Designing a minibinder against an Oscillibacter Sel1 repeat protein

The target was a Sel1 repeat family protein from Oscillibacter sp., or possibly one domain of it. Its site was a largely helical surface, with aromatic and aliphatic side chains interspersed with charged ones.

Target sequence: MPPGSAIWDSCMSGEGVEQSWEEAVRWYRAAAEQGMPRAQCNLAWCYEYGKGVEQNWKRAVHWYRQAADQEDPRGMFCMGICCKYGRGVEQNWEEAVHWYRRAVDAGSAAAMCNLGVCYERAKAGSGTPRRQPGGTDRRRSGRTRPPSATWDICMRPERV

The starting binder, 85 residues in three helices: SRESAEVIEEMIDEFRDFAEFLDEALDKGLISEEEFIDRLSKIADFILKVIAFSEDLSLEEIQEQARKLRREIEEVKREVRRRRQ

The two are predicted to dock like this:
Amino acid sequence: MPPGSAIWDSCMSGEGVEQSWEEAVRWYRAAAEQGMPRAQCNLAWCYEYGKGVEQNWKRAVHWYRQAADQEDPRGMFCMGICCKYGRGVEQNWEEAVHWYRRAVDAGSAAAMCNLGVCYERAKAGSGTPRRQPGGTDRRRSGRTRPPSATWDICMRPERV
Amino acid sequence: SRESAEVIEEMIDEFRDFAEFLDEALDKGLISEEEFIDRLSKIADFILKVIAFSEDLSLEEIQEQARKLRREIEEVKREVRRRRQ
């Protein structure tokens, strides 16, 4: 890990607060089982990174999918990431792009970033869409061709 | 405790520093192109997850952080393209 990895660990781990994560998981699980998509995403996050529970990709995908089926933009975005890298599901770039596009339709700025689409287009009315110089508004359909073949090759999903 | 926006900005700054470090390692043949792409993609996607899960950010703050990260990603893409000639 490069210099500065302590910042990443501090954001993710909450070292010294493991008891709090276990309590949070109990709360998230109860709410997730009642169908609350925010809790489903938070529980999925806990399984993804082993916070308060043992890390488990298949369980993370299960809860992300439950939230995504309710059109939660975070669940959809995270399903796209799971498909991109084959985490808990078969790796499939086309499926990842389909999830990203659904997430964008639901307002996910994170999915817009992954598709190279400026979030300001969805909120045009006050902001300047500086993230869309000249050629970026002419993106191809995500189903047929990614925005940049060279960069997309460089950003290929990993094996599980 | 810490504001999510400040943490995310630090993570984005770290992404830039990490990208420069990996780029130098790639130039020296210490890592493969596949490993370079893999590590940067994971970091970028992780930062995007943190942005997406930040409950205390306003819509404007989310947009700003996503734009900032996108700019850093595009800078890395330019560096890779330059290297490939």

Initially, binder helix 2 made most of the contacts, with L48, K49 and F53 lying along a stretch of the target that included W45, F77, C78 and I81. All structures and binding outcomes here were computed, not measured. Each round modified the baseline, meaning the best design up to that point.

1. D38→E and K42→D altered binder helix 2. D38 had no lasting contact with the target, while K42 sat near the like charge of target R87. The pair was predicted to weaken binding and was dropped. The variant could not be placed reliably, so the contacts did not explain why removing an apparent repulsion failed to help.

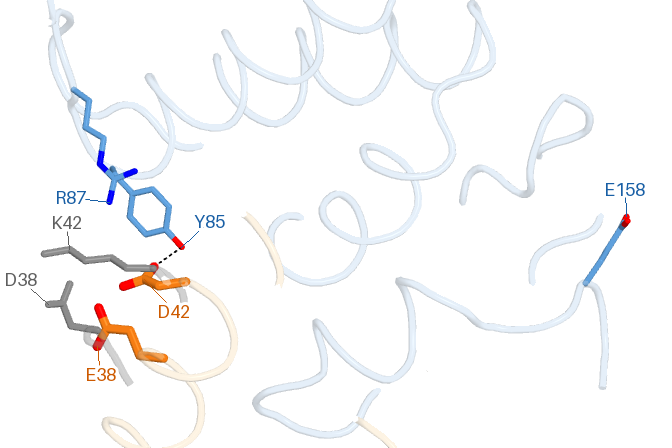
K42→D and D38→E are shown with target Y85, R87 and E158, with old side chains gray, new ones orange and target residues blue. Only one of the repeated predictions is pictured each time, with dashes for its possible hydrogen bonds; the text goes by what most predictions agree on, which may be fewer bonds.

2. In helix 3, Q63→F replaced a residue with no steady partner, and K77→Y replaced a lysine resting against target W151. Together they were predicted to strengthen binding and became the baseline. The binder shifted, with F63 settling against target A109 and M112 and Y77 grazing target V117 and R121. Added nonpolar contact probably helped, though neither change was tested alone.

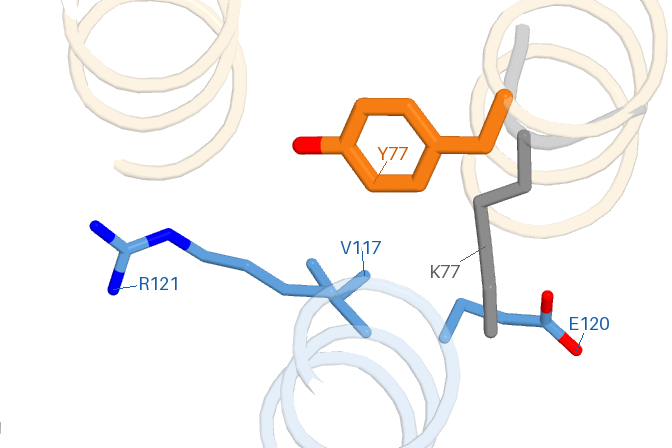
K77→Y is shown with target V117, E120 and R121.

3. F46→M exchanged a helix 2 ring that now lay against target C11, Y49, C154 and M155. Predicted binding weakened greatly, and F46 stayed. No dependable bound structure emerged. In this pose, flexible methionine may have been a poor substitute for the ring's flat surface.

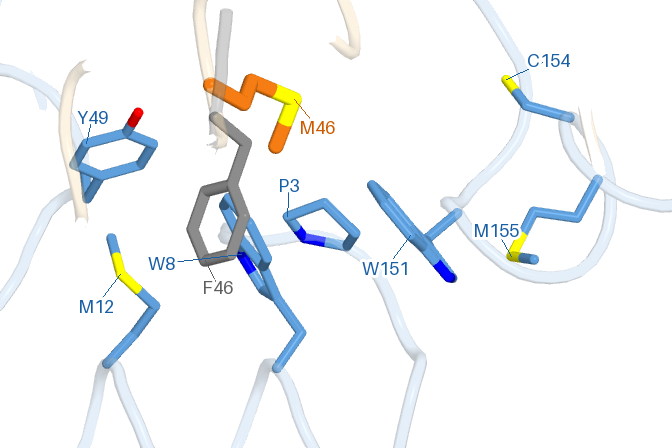
F46→M is shown with target residues including Y49, C154 and M155.

4. This round combined K49→L, F63→W and R70→F. K49 ran along target W45, C78 and I81, formed a salt bridge with E48 and hydrogen-bonded to Y49. Binder F63 touched target A109 and M112, and binder R70 touched target C113. The set was predicted to weaken binding severely and was discarded, its placement unresolved. Losing the lysine's polar partners was a plausible cause, but the changes could not be separated.

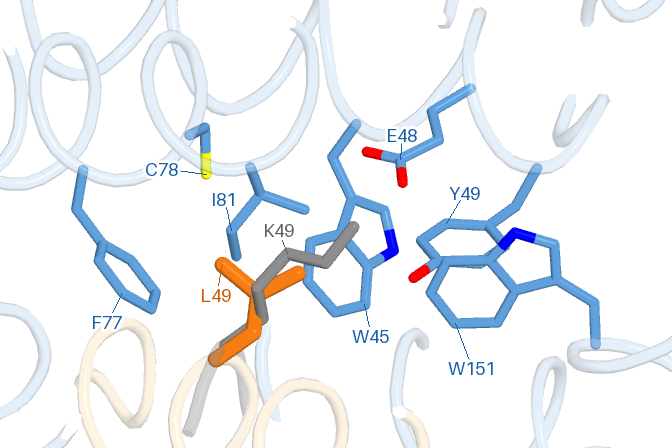
K49→L is shown with target residues including W45, E48 and Y49.

5. I43→V shortened a helix 2 residue that now had no steady contact, while F63→Y and R70→V altered the side chains facing target A109/M112 and C113, respectively. Much weaker binding was predicted, and none was kept. With no trustworthy pose, the cause stayed open, though valine's modest helix propensity may have contributed.

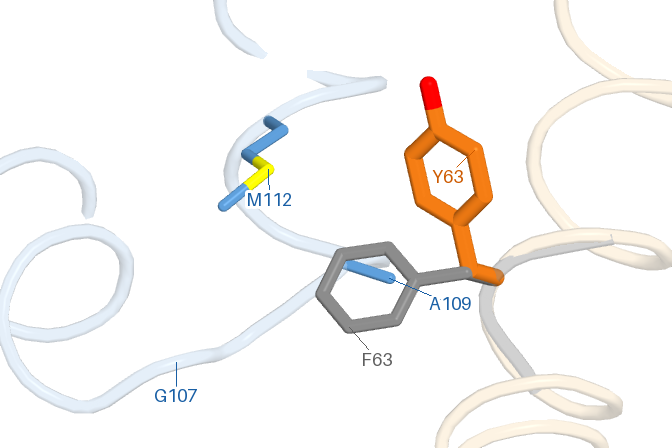
F63→Y is shown with target G107, A109 and M112.

6. I47→L swapped isomers at a helix 2 position with no consistent target contact in the baseline. It was predicted to weaken binding sharply, so I47 remained. The variant found no convincing position on the target, and the contacts offered no explanation.

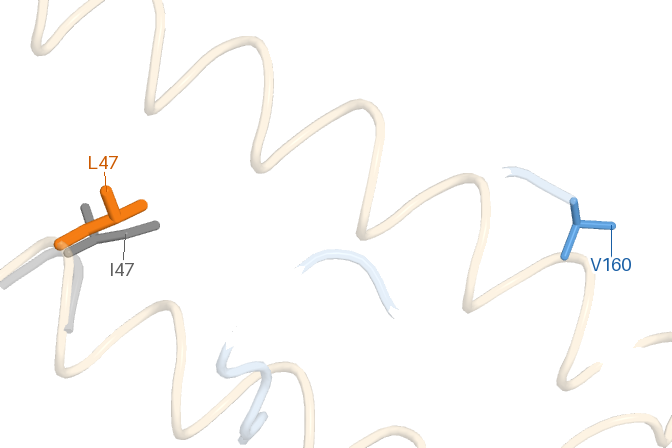
I47→L is shown with target V160.

7. F18→W, F53→L and I62→Y changed a residue in each helix. F18 had no regular partner, F53 nestled among target C41, W45, R74 and C78, and I62 brushed target A109. The combination was predicted to weaken binding greatly and was set aside. Its pose was uncertain. Leucine may have underfilled the space around F53, although either enlargement could also have interfered.

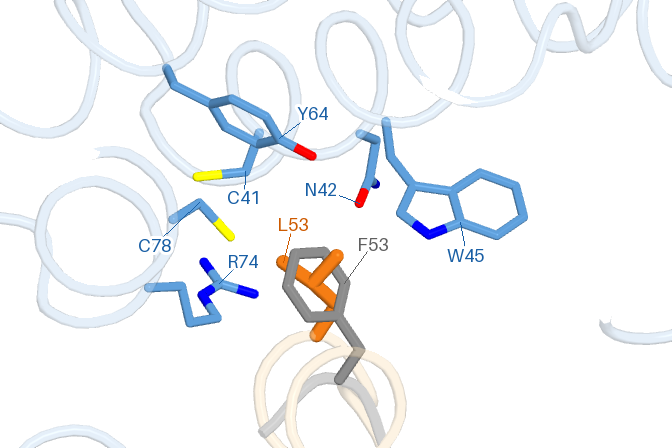
F53→L is shown with target residues including C41, W45, R74 and C78.

8. E14→S shortened a helix 1 residue then without a steady contact, and V50→Y enlarged a helix 2 residue that lightly touched target W45. Binding was predicted to weaken substantially, leaving the baseline as it was. No reliable complex was obtained, so crowding by the tyrosine remained only a guess.

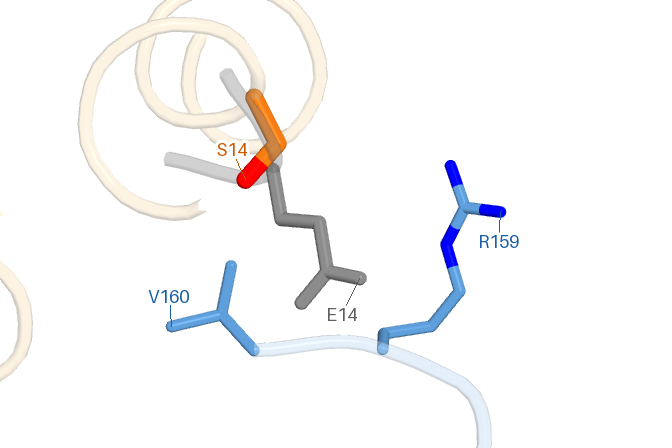
E14→S is shown with target R159 and V160.

9. F46→P returned to the ring beside target C11, Y49, C154 and M155. The prediction was for far weaker binding, without a settled pose, and the change was dropped. Proline lacks a backbone amide hydrogen and probably distorted helix 2, besides giving up the ring's contacts.

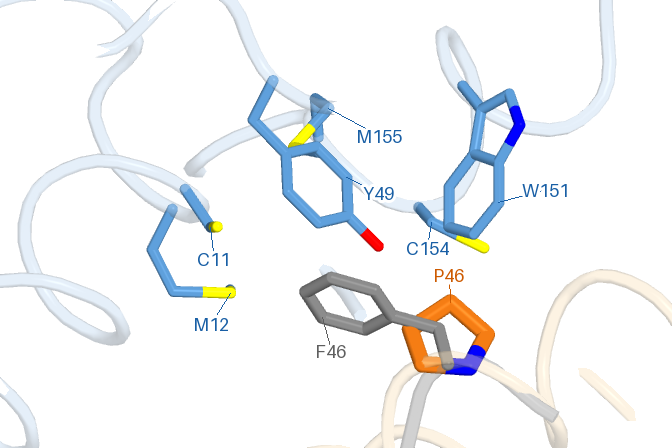
F46→P is shown with target residues including C11, Y49, C154 and M155.

10. I43→P and L48→I both fell in helix 2. I43 had no stable target contact, whereas L48 fitted against target F77, A110 and C113. The pair was predicted to weaken binding drastically and was rejected. The bound arrangement was undefined. Proline may have disrupted the helix, and isoleucine's earlier branch may have fitted poorly.

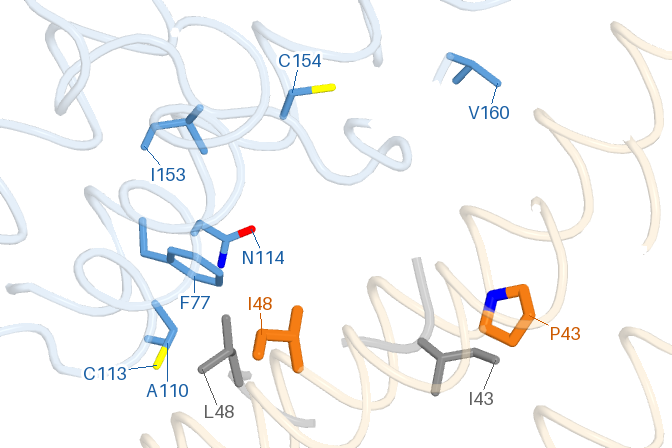
L48→I and I43→P are shown with target residues including F77, A110 and C113.

11. R70→F was tried alone, replacing the helix 3 arginine that leaned on target C113. It was predicted to strengthen binding greatly and entered the baseline. The binder moved, and F70 covered target C113, G116, V117 and E120. Binder E55 gained a salt bridge to target R74 and binder Y77 a hydrogen bond to target R121, although binder R81 approached the like-charged target K123. The ring probably suited the shallow surface left by glycine's missing side chain. Its benefit had apparently been masked by the other changes in round 4.

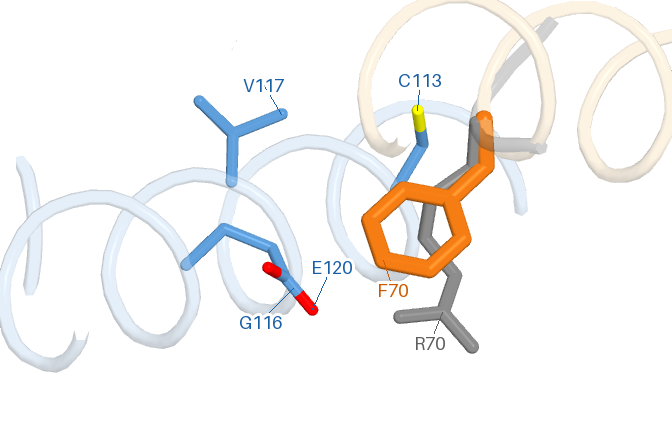
R70→F is shown with target C113, G116, V117 and E120.

12. Y77→R replaced the tyrosine now lying against target V117, E120 and R121 and hydrogen-bonding to the last. Predicted binding weakened steeply, so Y77 was retained. The variant had no credible pose. Giving up the ring and bringing positive charge near target R121 were likely causes, consistent with tyrosine having displaced lysine in round 2.

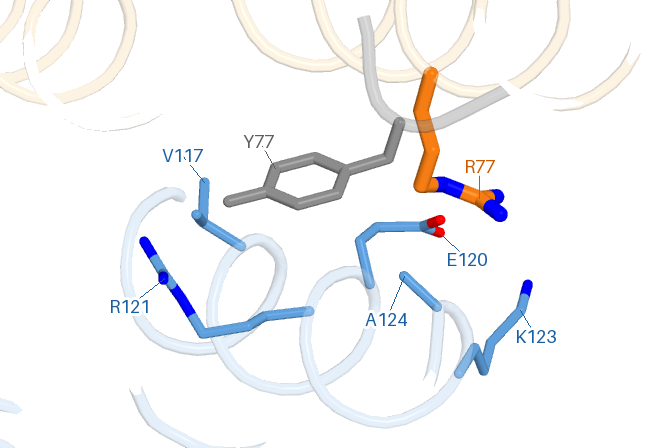
Y77→R is shown with target residues including V117, E120 and R121.

13. S41→E in helix 2 accompanied L59→Q and I62→A in helix 3. The backbone of S41 hydrogen-bonded to target Y85, L59 had no lasting contact, and I62 skimmed target A109. This set was predicted to strengthen binding and was carried forward. In a shifted pose, E41 formed salt bridges with target K84 and R121 and touched V117. Q59 hydrogen-bonded to the backbone of target G107, and A62 still grazed A109. Binder Y77 lost its hydrogen bond but reached target A124, while binder R84 met target A124 and P129. Charge pairing was an attractive explanation, but no change was isolated.

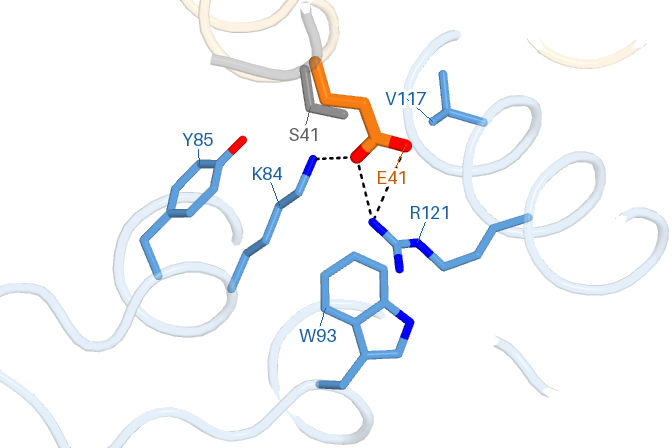
S41→E is shown with target residues including K84, Y85 and R121.

14. L30→N changed a binder loop residue without target contacts, F63→L the ring against target A109 and M112, and E74→M a glutamate touching the like-charged target E120. Predicted binding was essentially unchanged, and the baseline stood. N30 still had no partner, L63 kept the ring's neighbors, and M74 touched target V117 and E120. As the pose shifted, binder F70 and Y77 lost contact with target E120, and binder E41 with V117, perhaps offsetting any relief of repulsion.

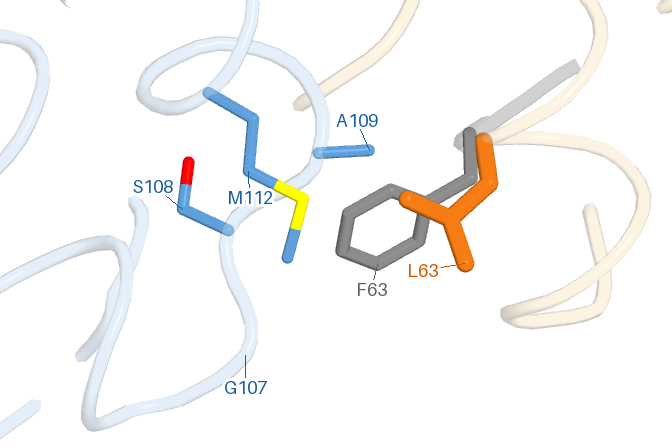
F63→L is shown with target G107, S108, A109 and M112.

15. F46→K and I47→L altered residues now touching target Y49/M155 and W151, respectively, while S54→R changed a loop residue with no steady partner. Binding was predicted to stay about the same, and the set was not adopted. The binder repositioned, with K46 and L47 against target W8, K46 salt-bridged to target D9, and R54 brushing target C11. Binder A52 reached target F77, while binder K49 and E74 lost their contacts with target W45 and E120, respectively. New partners may have compensated for old ones. The contrast with rounds 3 and 6 suggested that tolerance at positions 46 and 47 depended on context.

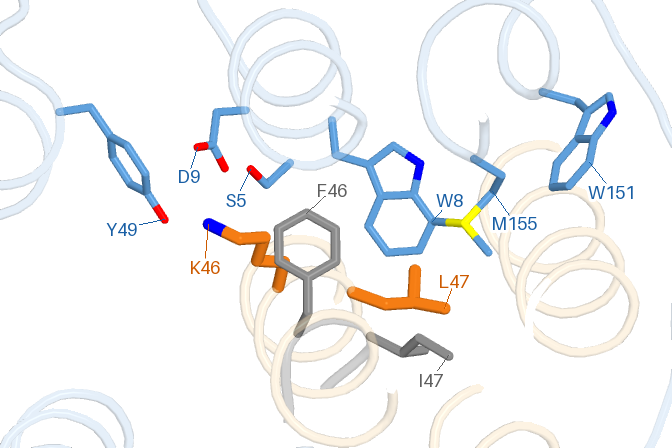
F46→K and I47→L are shown with target residues including W8, D9, Y49 and W151.

The best design overall came from round 13 and carried S41→E, L59→Q, I62→A, Q63→F, R70→F and K77→Y. It was predicted to bind far more strongly than the starting design, with a confidently modelled interface.

Final sequence: SRESAEVIEEMIDEFRDFAEFLDEALDKGLISEEEFIDRLEKIADFILKVIAFSEDLSQEEAFEQARKLFREIEEVYREVRRRRQ

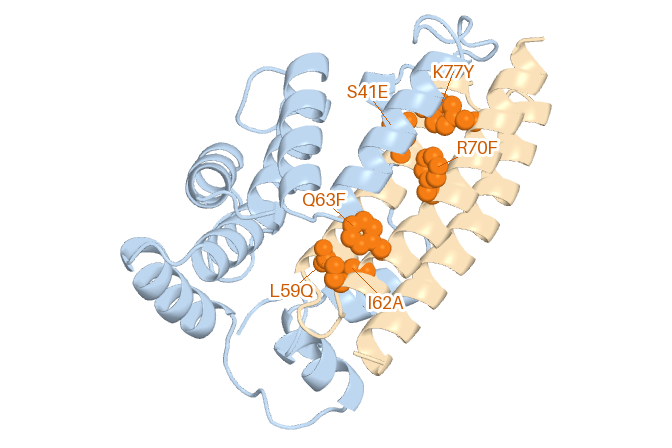
The final complex is shown with the target pale blue, the binder pale orange and side chains that differ from the start as orange spheres.

The predictions favored a binder gripping this target with helices 2 and 3. On helix 2, they supported keeping L48 against target F77, F53 against target W45 and C78, and K49 paired with target E48, although these were only changed in combinations. Acidic E41 and D45 complemented target K84, and loop residue E55 complemented target R38 and R74. On helix 3, the clearest preference was for phenylalanine at 70, over target C113 to E120. Tyrosine suited 77, and phenylalanine or leucine suited 63, beside target A109 and M112. The predictions argued against proline in helix 2, arginine at 77, and lone changes to F46 or I47, even conservative ones.